Replacements in a nanobody designed against a PEGA domain protein

The target is a PEGA domain protein from Bremerella: MKTHAFSSLLVLLCLLFSGCGGNGIPRAAVQGTVTLDGKPIESGVIMFIPETVAPVALKITGGHYDSESDVNDRRGAVIGHCSVQIFANRPTGRSYTDVMTGEKMEETKQFVPAKYNERTELTAEVEAGRQTIDFHLES

The starting nanobody, numbered sequentially along its chain: EVQLVESGGGVVQPGGSLRLSCVASRILSDNSVMAWYRQTPGNQRDWLATIITPRNIRYADSVKGRFTVSRDNAKNTVYLQMNSLRPEDTALYYCRDELNFYWGQGTLVTVSS

Structure prediction before any mutation:
Amino acid sequence: MKTHAFSSLLVLLCLLFSGCGGNGIPRAAVQGTVTLDGKPIESGVIMFIPETVAPVALKITGGHYDSESDVNDRRGAVIGHCSVQIFANRPTGRSYTDVMTGEKMEETKQFVPAKYNERTELTAEVEAGRQTIDFHLES
Amino acid sequence: EVQLVESGGGVVQPGGSLRLSCVASRILSDNSVMAWYRQTPGNQRDWLATIITPRNIRYADSVKGRFTVSRDNAKNTVYLQMNSLRPEDTALYYCRDELNFYWGQGTLVTVSS
């Protein structure tokens, strides 16, 4: 009884703490639009990847990302030079069974060209303050 | 729902080694971005390493040279090989799916002197 209540409270508190307190690493708020061949990427992820600090992954929704409103990570991007990777997936039409829960899962496949993720040539210079950084990708 | 399950934690003496595993319920591929974090009580989660592609693996300075990340896509598993363990490595270790924003439940590592 105590274990279940303690476990539930601990999980909630851990989620609340994950975005608190910087490690002294200077960060800035970033937002922008992401298009592929002139069309917004409706759902995806943009990653800001510094050399020796944790990457920051932000959700792209409706062709837009915003570190200040991202429900998963509100730390902002590390100030300085970083590489950038952009990912987006679409359903393949196939499914599989989750080996742990038995739920039917949808198979997806990446559709952003490798030059923008696996072999990225994208970079960003993140500066102090709030800034807009747009990415207009071409296949 | 995606599930991540860490295992391989335990008690080890300083200087020892452990290999952690993270099994994912979804199919892993070379386009899967997976990471390891750790957390001590009362502190935020610390990033340790991210495997972005087989050729693009990033490490925190505190673990570089001691910890190694690898991935076996056929087993839907990411590994963290931890060598030269120190008492300050004592923590709850988490796997994360960076593109889908899922956390595992963690596996406890205790390095006791």

Nothing here is measured; all structures and binding effects are computational predictions.

Q: Would T50F, R58P and Y59I in the nanobody's CDR2 disrupt binding to the target?

A: Yes, predicted binding is badly disrupted, and the starting design stays the baseline. There, binder T50 rests on target P55, R58 hydrogen-bonds to the backbone of target P50, and Y59 grazes target T52. The candidate cannot be placed reliably. Proline cannot supply arginine's hydrogen bond and phenylalanine may crowd position 50, but neither cause is isolated.

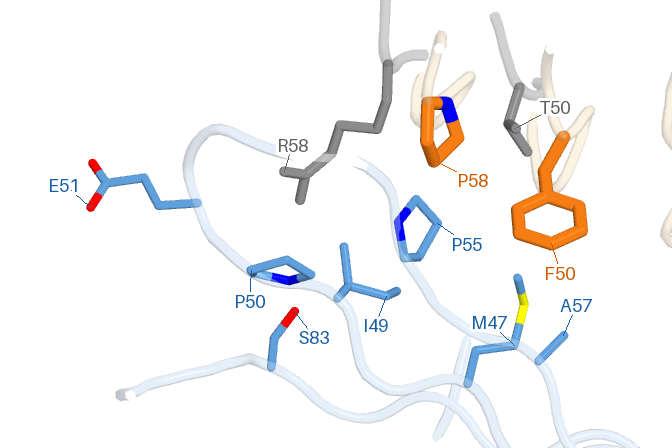
R58P and T50F near target I49, P50 and P55, with old side chains gray, new ones orange and target residues blue. The close-ups each come from a single predicted structure, whose polar contacts are dashed; the text follows the consensus of the predictions, so the two can differ.

Q: Is I27Y with N31D and V33F, all in CDR1, an upgrade?

A: No, a large predicted downgrade, so the baseline stands. Binder I27 originally meets target Y96, N31 meets target Q110, and V33 nestles against target M47 and F87. No trustworthy arrangement emerges for the candidate. One possibility is that phenylalanine overfills the space valine occupies.

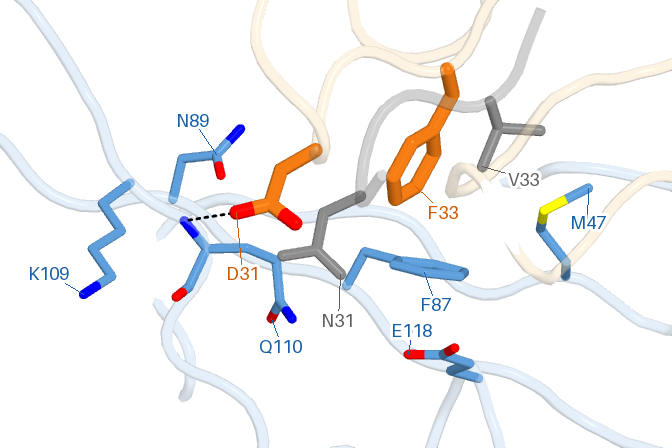
V33F and N31D beside target M47, F87, Q110 and E118.

Q: Tell me what N31D and V33Q in CDR1, plus F101L in CDR3, do to affinity.

A: They lower predicted affinity sharply and are dropped. The candidate's position is uncertain, leaving only the old contacts as clues. Binder V33 lies on the greasy target pair M47 and F87, which may suit polar glutamine poorly. Binder F101 spans target V45, A57, K59 and N72, probably more than leucine can cover.

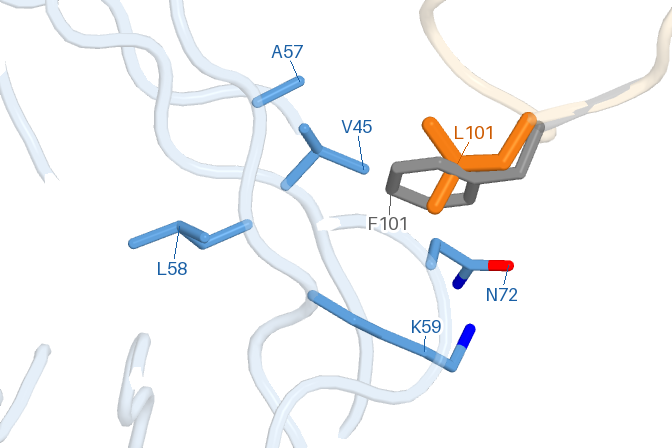
F101L laid onto the earlier design's pose, among target V45, A57, K59 and N72.

Q: Do E98F and L99W in CDR3 cost us anything in binding?

A: Yes, much of the predicted binding is lost, and neither is kept. Binder F98 presses on target A57, which glutamate only brushed. W99 keeps target F87 but trades V45 for A88, N89 and Q110. Elsewhere, binder F101 gains target L58, while binder I52 loses target I49. The larger rings may buy their contacts at the expense of better-fitting hydrophobic ones.

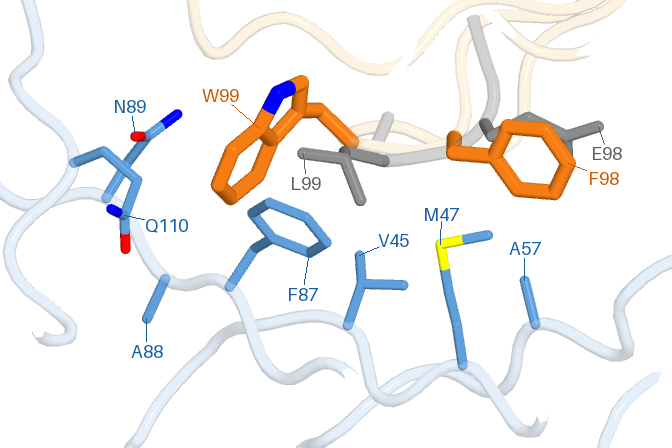
L99W and E98F with target V45, A57, F87, A88, N89 and Q110.

Q: How's binding affected by I27Q in CDR1 and I52D in CDR2?

A: Very negatively, by prediction, so the baseline holds. Binder I27 and I52 offer nonpolar surfaces to target Y96 and I49, respectively, and the candidate finds no convincing fit. Aspartate beside I49 is a plausible culprit, since shielding a charge from water is costly, though glutamine may contribute.

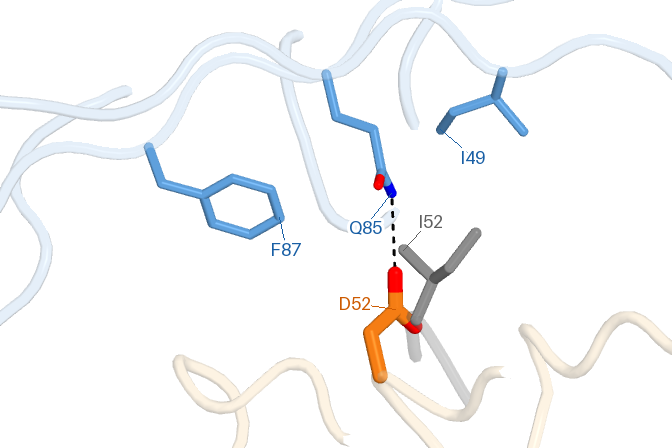
I52D near target I49, Q85 and F87.

Q: I'm worried N31V in CDR1, with I52L and R55K in CDR2, might wreck binding. Should I be?

A: No, they are predicted to enhance it, and this candidate becomes the baseline. Binder V31 keeps target Q110 and adds F87 and E118. Binder L52 keeps target I49 and adds M47. Neither side chain at position 55 makes lasting contact. Fuller coverage of the hydrophobic patch probably explains the gain, even though binder D30 now approaches the similarly charged target E118.

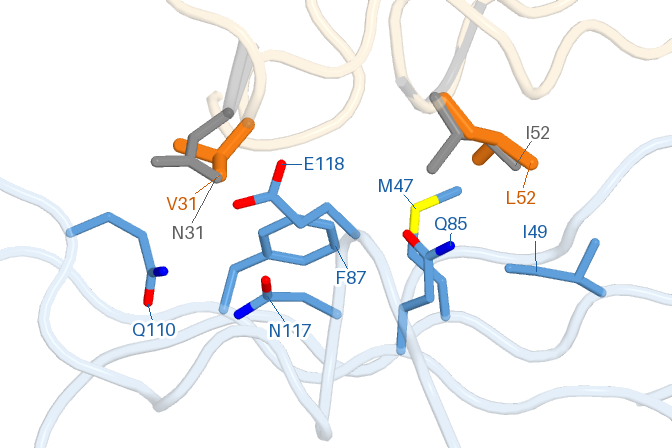
N31V and I52L with target M47, I49, F87, Q110 and E118.

Q: Would V33I in CDR1 and L99F in CDR3 disrupt binding?

A: Yes, modelled binding weakens, and both are discarded. Binder I33 meets target M47 and F87, just as valine does. F99 holds target V45 and F87 but exchanges M47 for A88 and N89. Binder T50 also leaves target P55. These losses may outweigh the relief of binder D30 moving away from target E118.

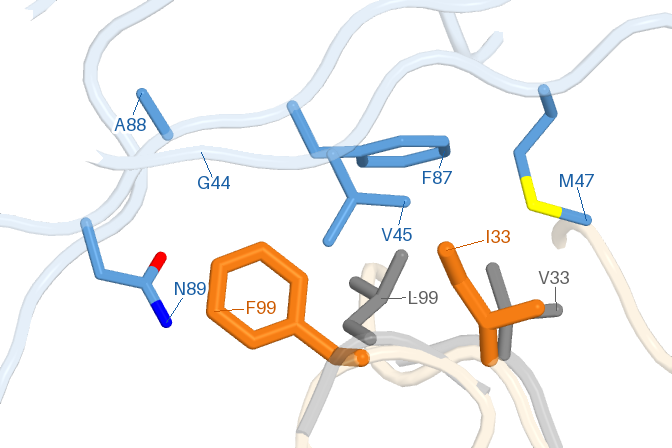
L99F and V33I beside target V45, M47, F87, A88 and N89.

Q: Is N56S in CDR2 with F101L in CDR3 an upgrade?

A: No, a steep predicted downgrade that leaves the baseline unchanged. Binder N56 only skims target Q85, and serine makes no steady contact. Binder L101 retains target K59 but gives up V45, A57 and N72, making the lost ring the likelier cause. Again, binder T50 parts from target P55, and binder D30 from target E118.

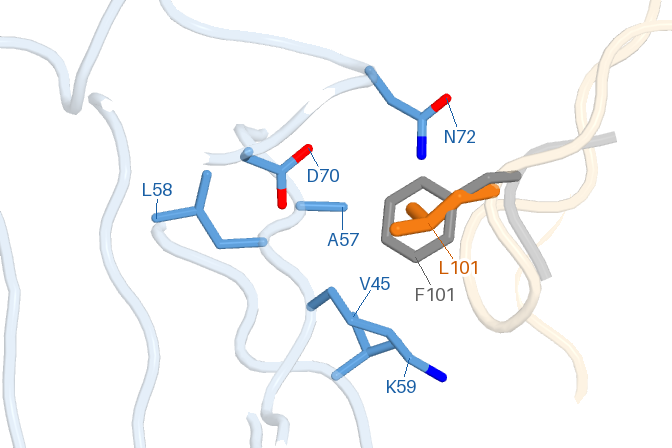
F101L among target V45, A57, K59 and N72.

Q: Tell me what T53S and R58K in CDR2 do to affinity.

A: They raise predicted affinity, and both join the baseline. Binder S53 only grazes target E118, where threonine sat more closely. K58 lightly touches target I49 and E51, giving up arginine's hydrogen bond to the target P50 backbone. These lighter contacts do not explain the improvement.

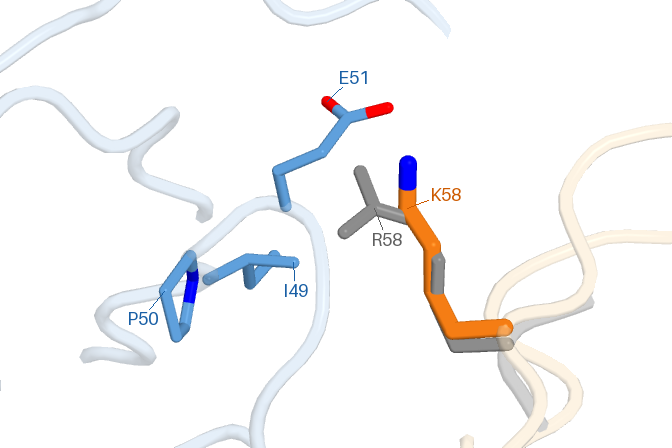
R58K near target I49, P50 and E51.

Q: Do T50F in CDR2 and L99F in CDR3 cost us anything?

A: Yes, computed binding falls heavily, so neither carries forward. Binder F50 keeps target P55 and adds I49, while F99 keeps target V45 and F87 and adds N89. The nanobody also shifts, suggesting that the rings fit only by pushing it into a less favorable position.

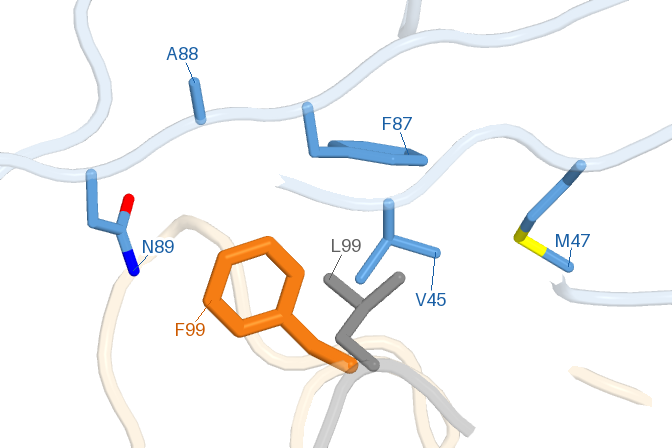
L99F with target V45, M47, F87 and N89.

Q: How's binding affected by V33A, L52Q and F101H, one in each CDR?

A: Negatively, by a wide predicted margin, and the baseline remains. Binder V33 and L52 together cover target M47, I49 and F87, while binder F101 lies across target V45, A57, K59 and N72. The candidate has no dependable placement. Each replacement is smaller or more polar, so hydrophobic packing may weaken in several places together.

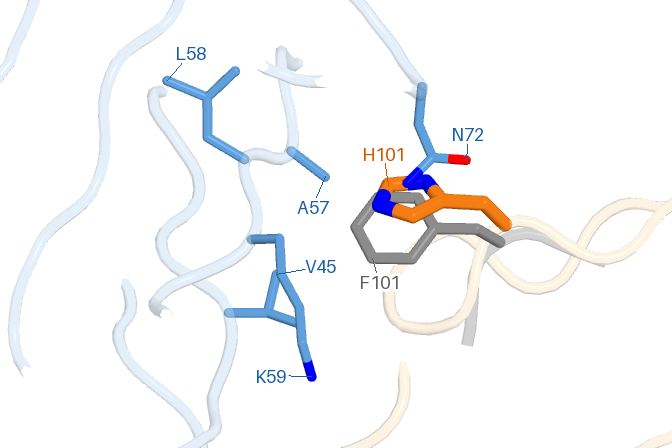
F101H laid onto the earlier design's pose, near target V45, A57, K59 and N72.

Q: I'm worried R26K in CDR1, L52T in CDR2 and R96T in CDR3 might wreck binding. Should I be?

A: Yes, binding is predicted to worsen, and the candidate is set aside. Binder T52 keeps target M47 but swaps I49 for F87. Position 26 trades faint contact with target Y96 and T108 for faint contact with D98 and E103, and binder position 96 stops brushing target N72. As the nanobody moves, its V31 gains target F87, A88 and N89, but its V33 loses target F87 and its S25 loses target D98 and M100. Threonine may be too short to stand in for leucine.

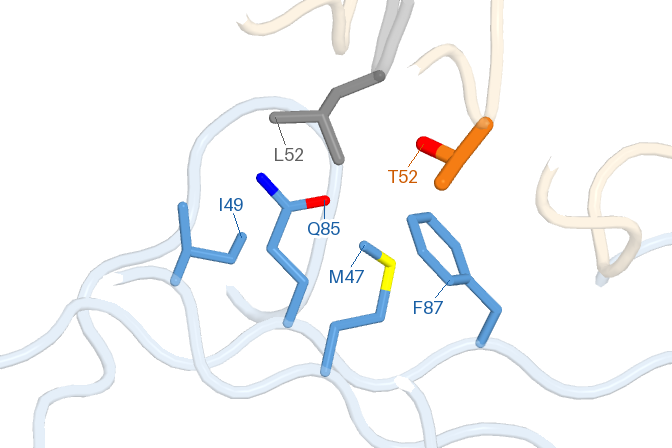
L52T beside target M47, I49, Q85 and F87.

Q: Would S29F and V31D in CDR1, with F101W in CDR3, disrupt binding?

A: No, they enhance predicted binding and form the new baseline. Binder W101 keeps phenylalanine's partners, adds target L58 and hydrogen-bonds to the target A57 backbone, as its ring NH allows. That makes it the likeliest contributor, though it is not tested alone. Position 29 has no stable contact either way, and D31 loses valine's contact with target Q110. The nanobody also resettles: its R26 gains a backbone hydrogen bond to target D98, a salt bridge with E103 and packing against M105, while its S25 loses a hydrogen bond to target D98.

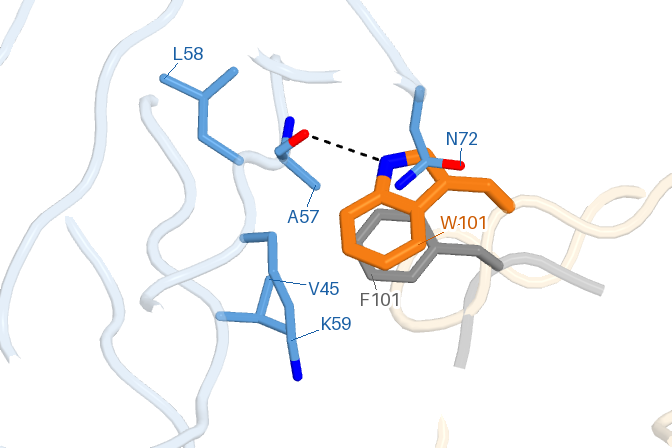
F101W among target V45, A57, L58, K59 and N72.

Q: Is L28Y with L52F and L99Y, one in each CDR, an upgrade?

A: No, a major predicted downgrade, so the baseline stays. Binder Y28 keeps target Y96 and T108 and adds a hydrogen bond to E107. F52 extends from target M47 and I49 to P55 and Q85. Y99 keeps target V45 and F87 but loses M47. The added contacts give little warning of the result; rigid rings may simply fit worse than leucines.

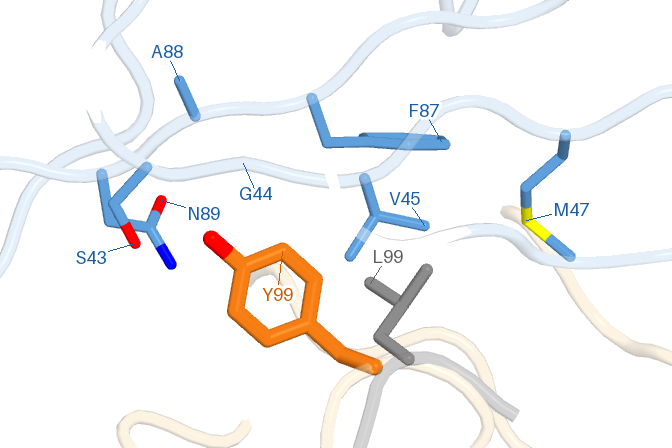
L99Y near target V45, M47, F87 and N89.

Q: Tell me what R26D and L28E in CDR1, with Y59L in CDR2, do to affinity.

A: They greatly lower expected affinity and are not kept. Binder D26 loses arginine's hold on target D98, E103 and M105, merely grazing Y96. E28 keeps target T108 but leaves Y96 and sits near negatively charged E107. Position 59 stays marginal, skimming target T52. New acids probably suit this acidic stretch poorly, even though binder Q3, S25 and I27 pick up target T101, D98 and Y96, respectively.

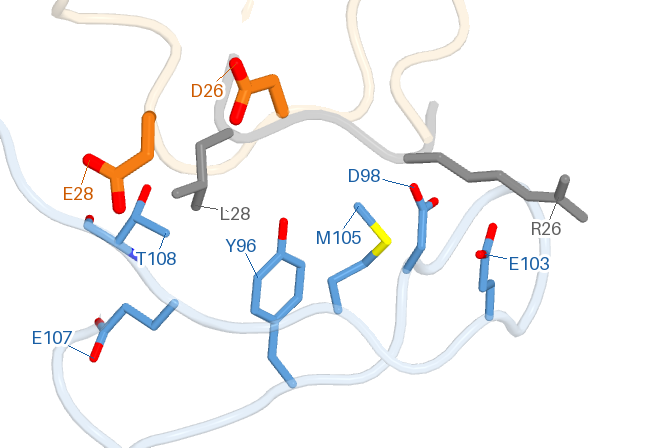
L28E and R26D with target Y96, D98, E103, M105, E107 and T108.

The best design carries S29F, N31D (by way of valine), I52L, T53S, R55K, R58K and F101W. It is predicted to bind far better than the start, with a confidently modelled interface.

Its sequence: EVQLVESGGGVVQPGGSLRLSCVASRILFDDSVMAWYRQTPGNQRDWLATILSPKNIKYADSVKGRFTVSRDNAKNTVYLQMNSLRPEDTALYYCRDELNWYWGQGTLVTVSS

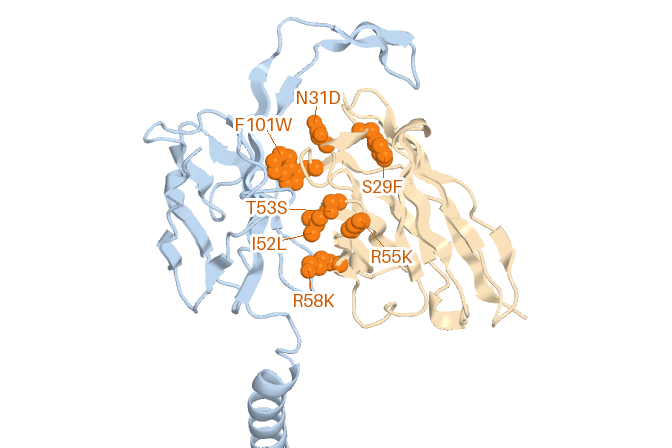
The final complex, target pale blue and binder pale orange, with side chains that differ from the start as orange spheres.

The predictions favor medium-sized aliphatic side chains against the target's hydrophobic strand residues V45, M47, I49 and F87, supplied by binder V33, L52 and L99. At binder position 101 they favor a large aromatic, with tryptophan also bonding to the target A57 backbone.

Around that core, the favored design offers positive charges to target acids, pairing binder R26 with target E103 and binder K58 with target E51. Binder L28 covers target Y96 and T108, and the small T50 rests on target P55. The framework contributes too, with W47 along target T52 to P55, and V23 and S25 on target M100.

The predictions disfavor aromatics at binder positions 50 and 99, polar residues at 52, smaller side chains at 101, and acids at 26 and 28. Because every candidate combines replacements, these preferences are inferences, strongest where a pattern recurs, as at 52, 99 and 101.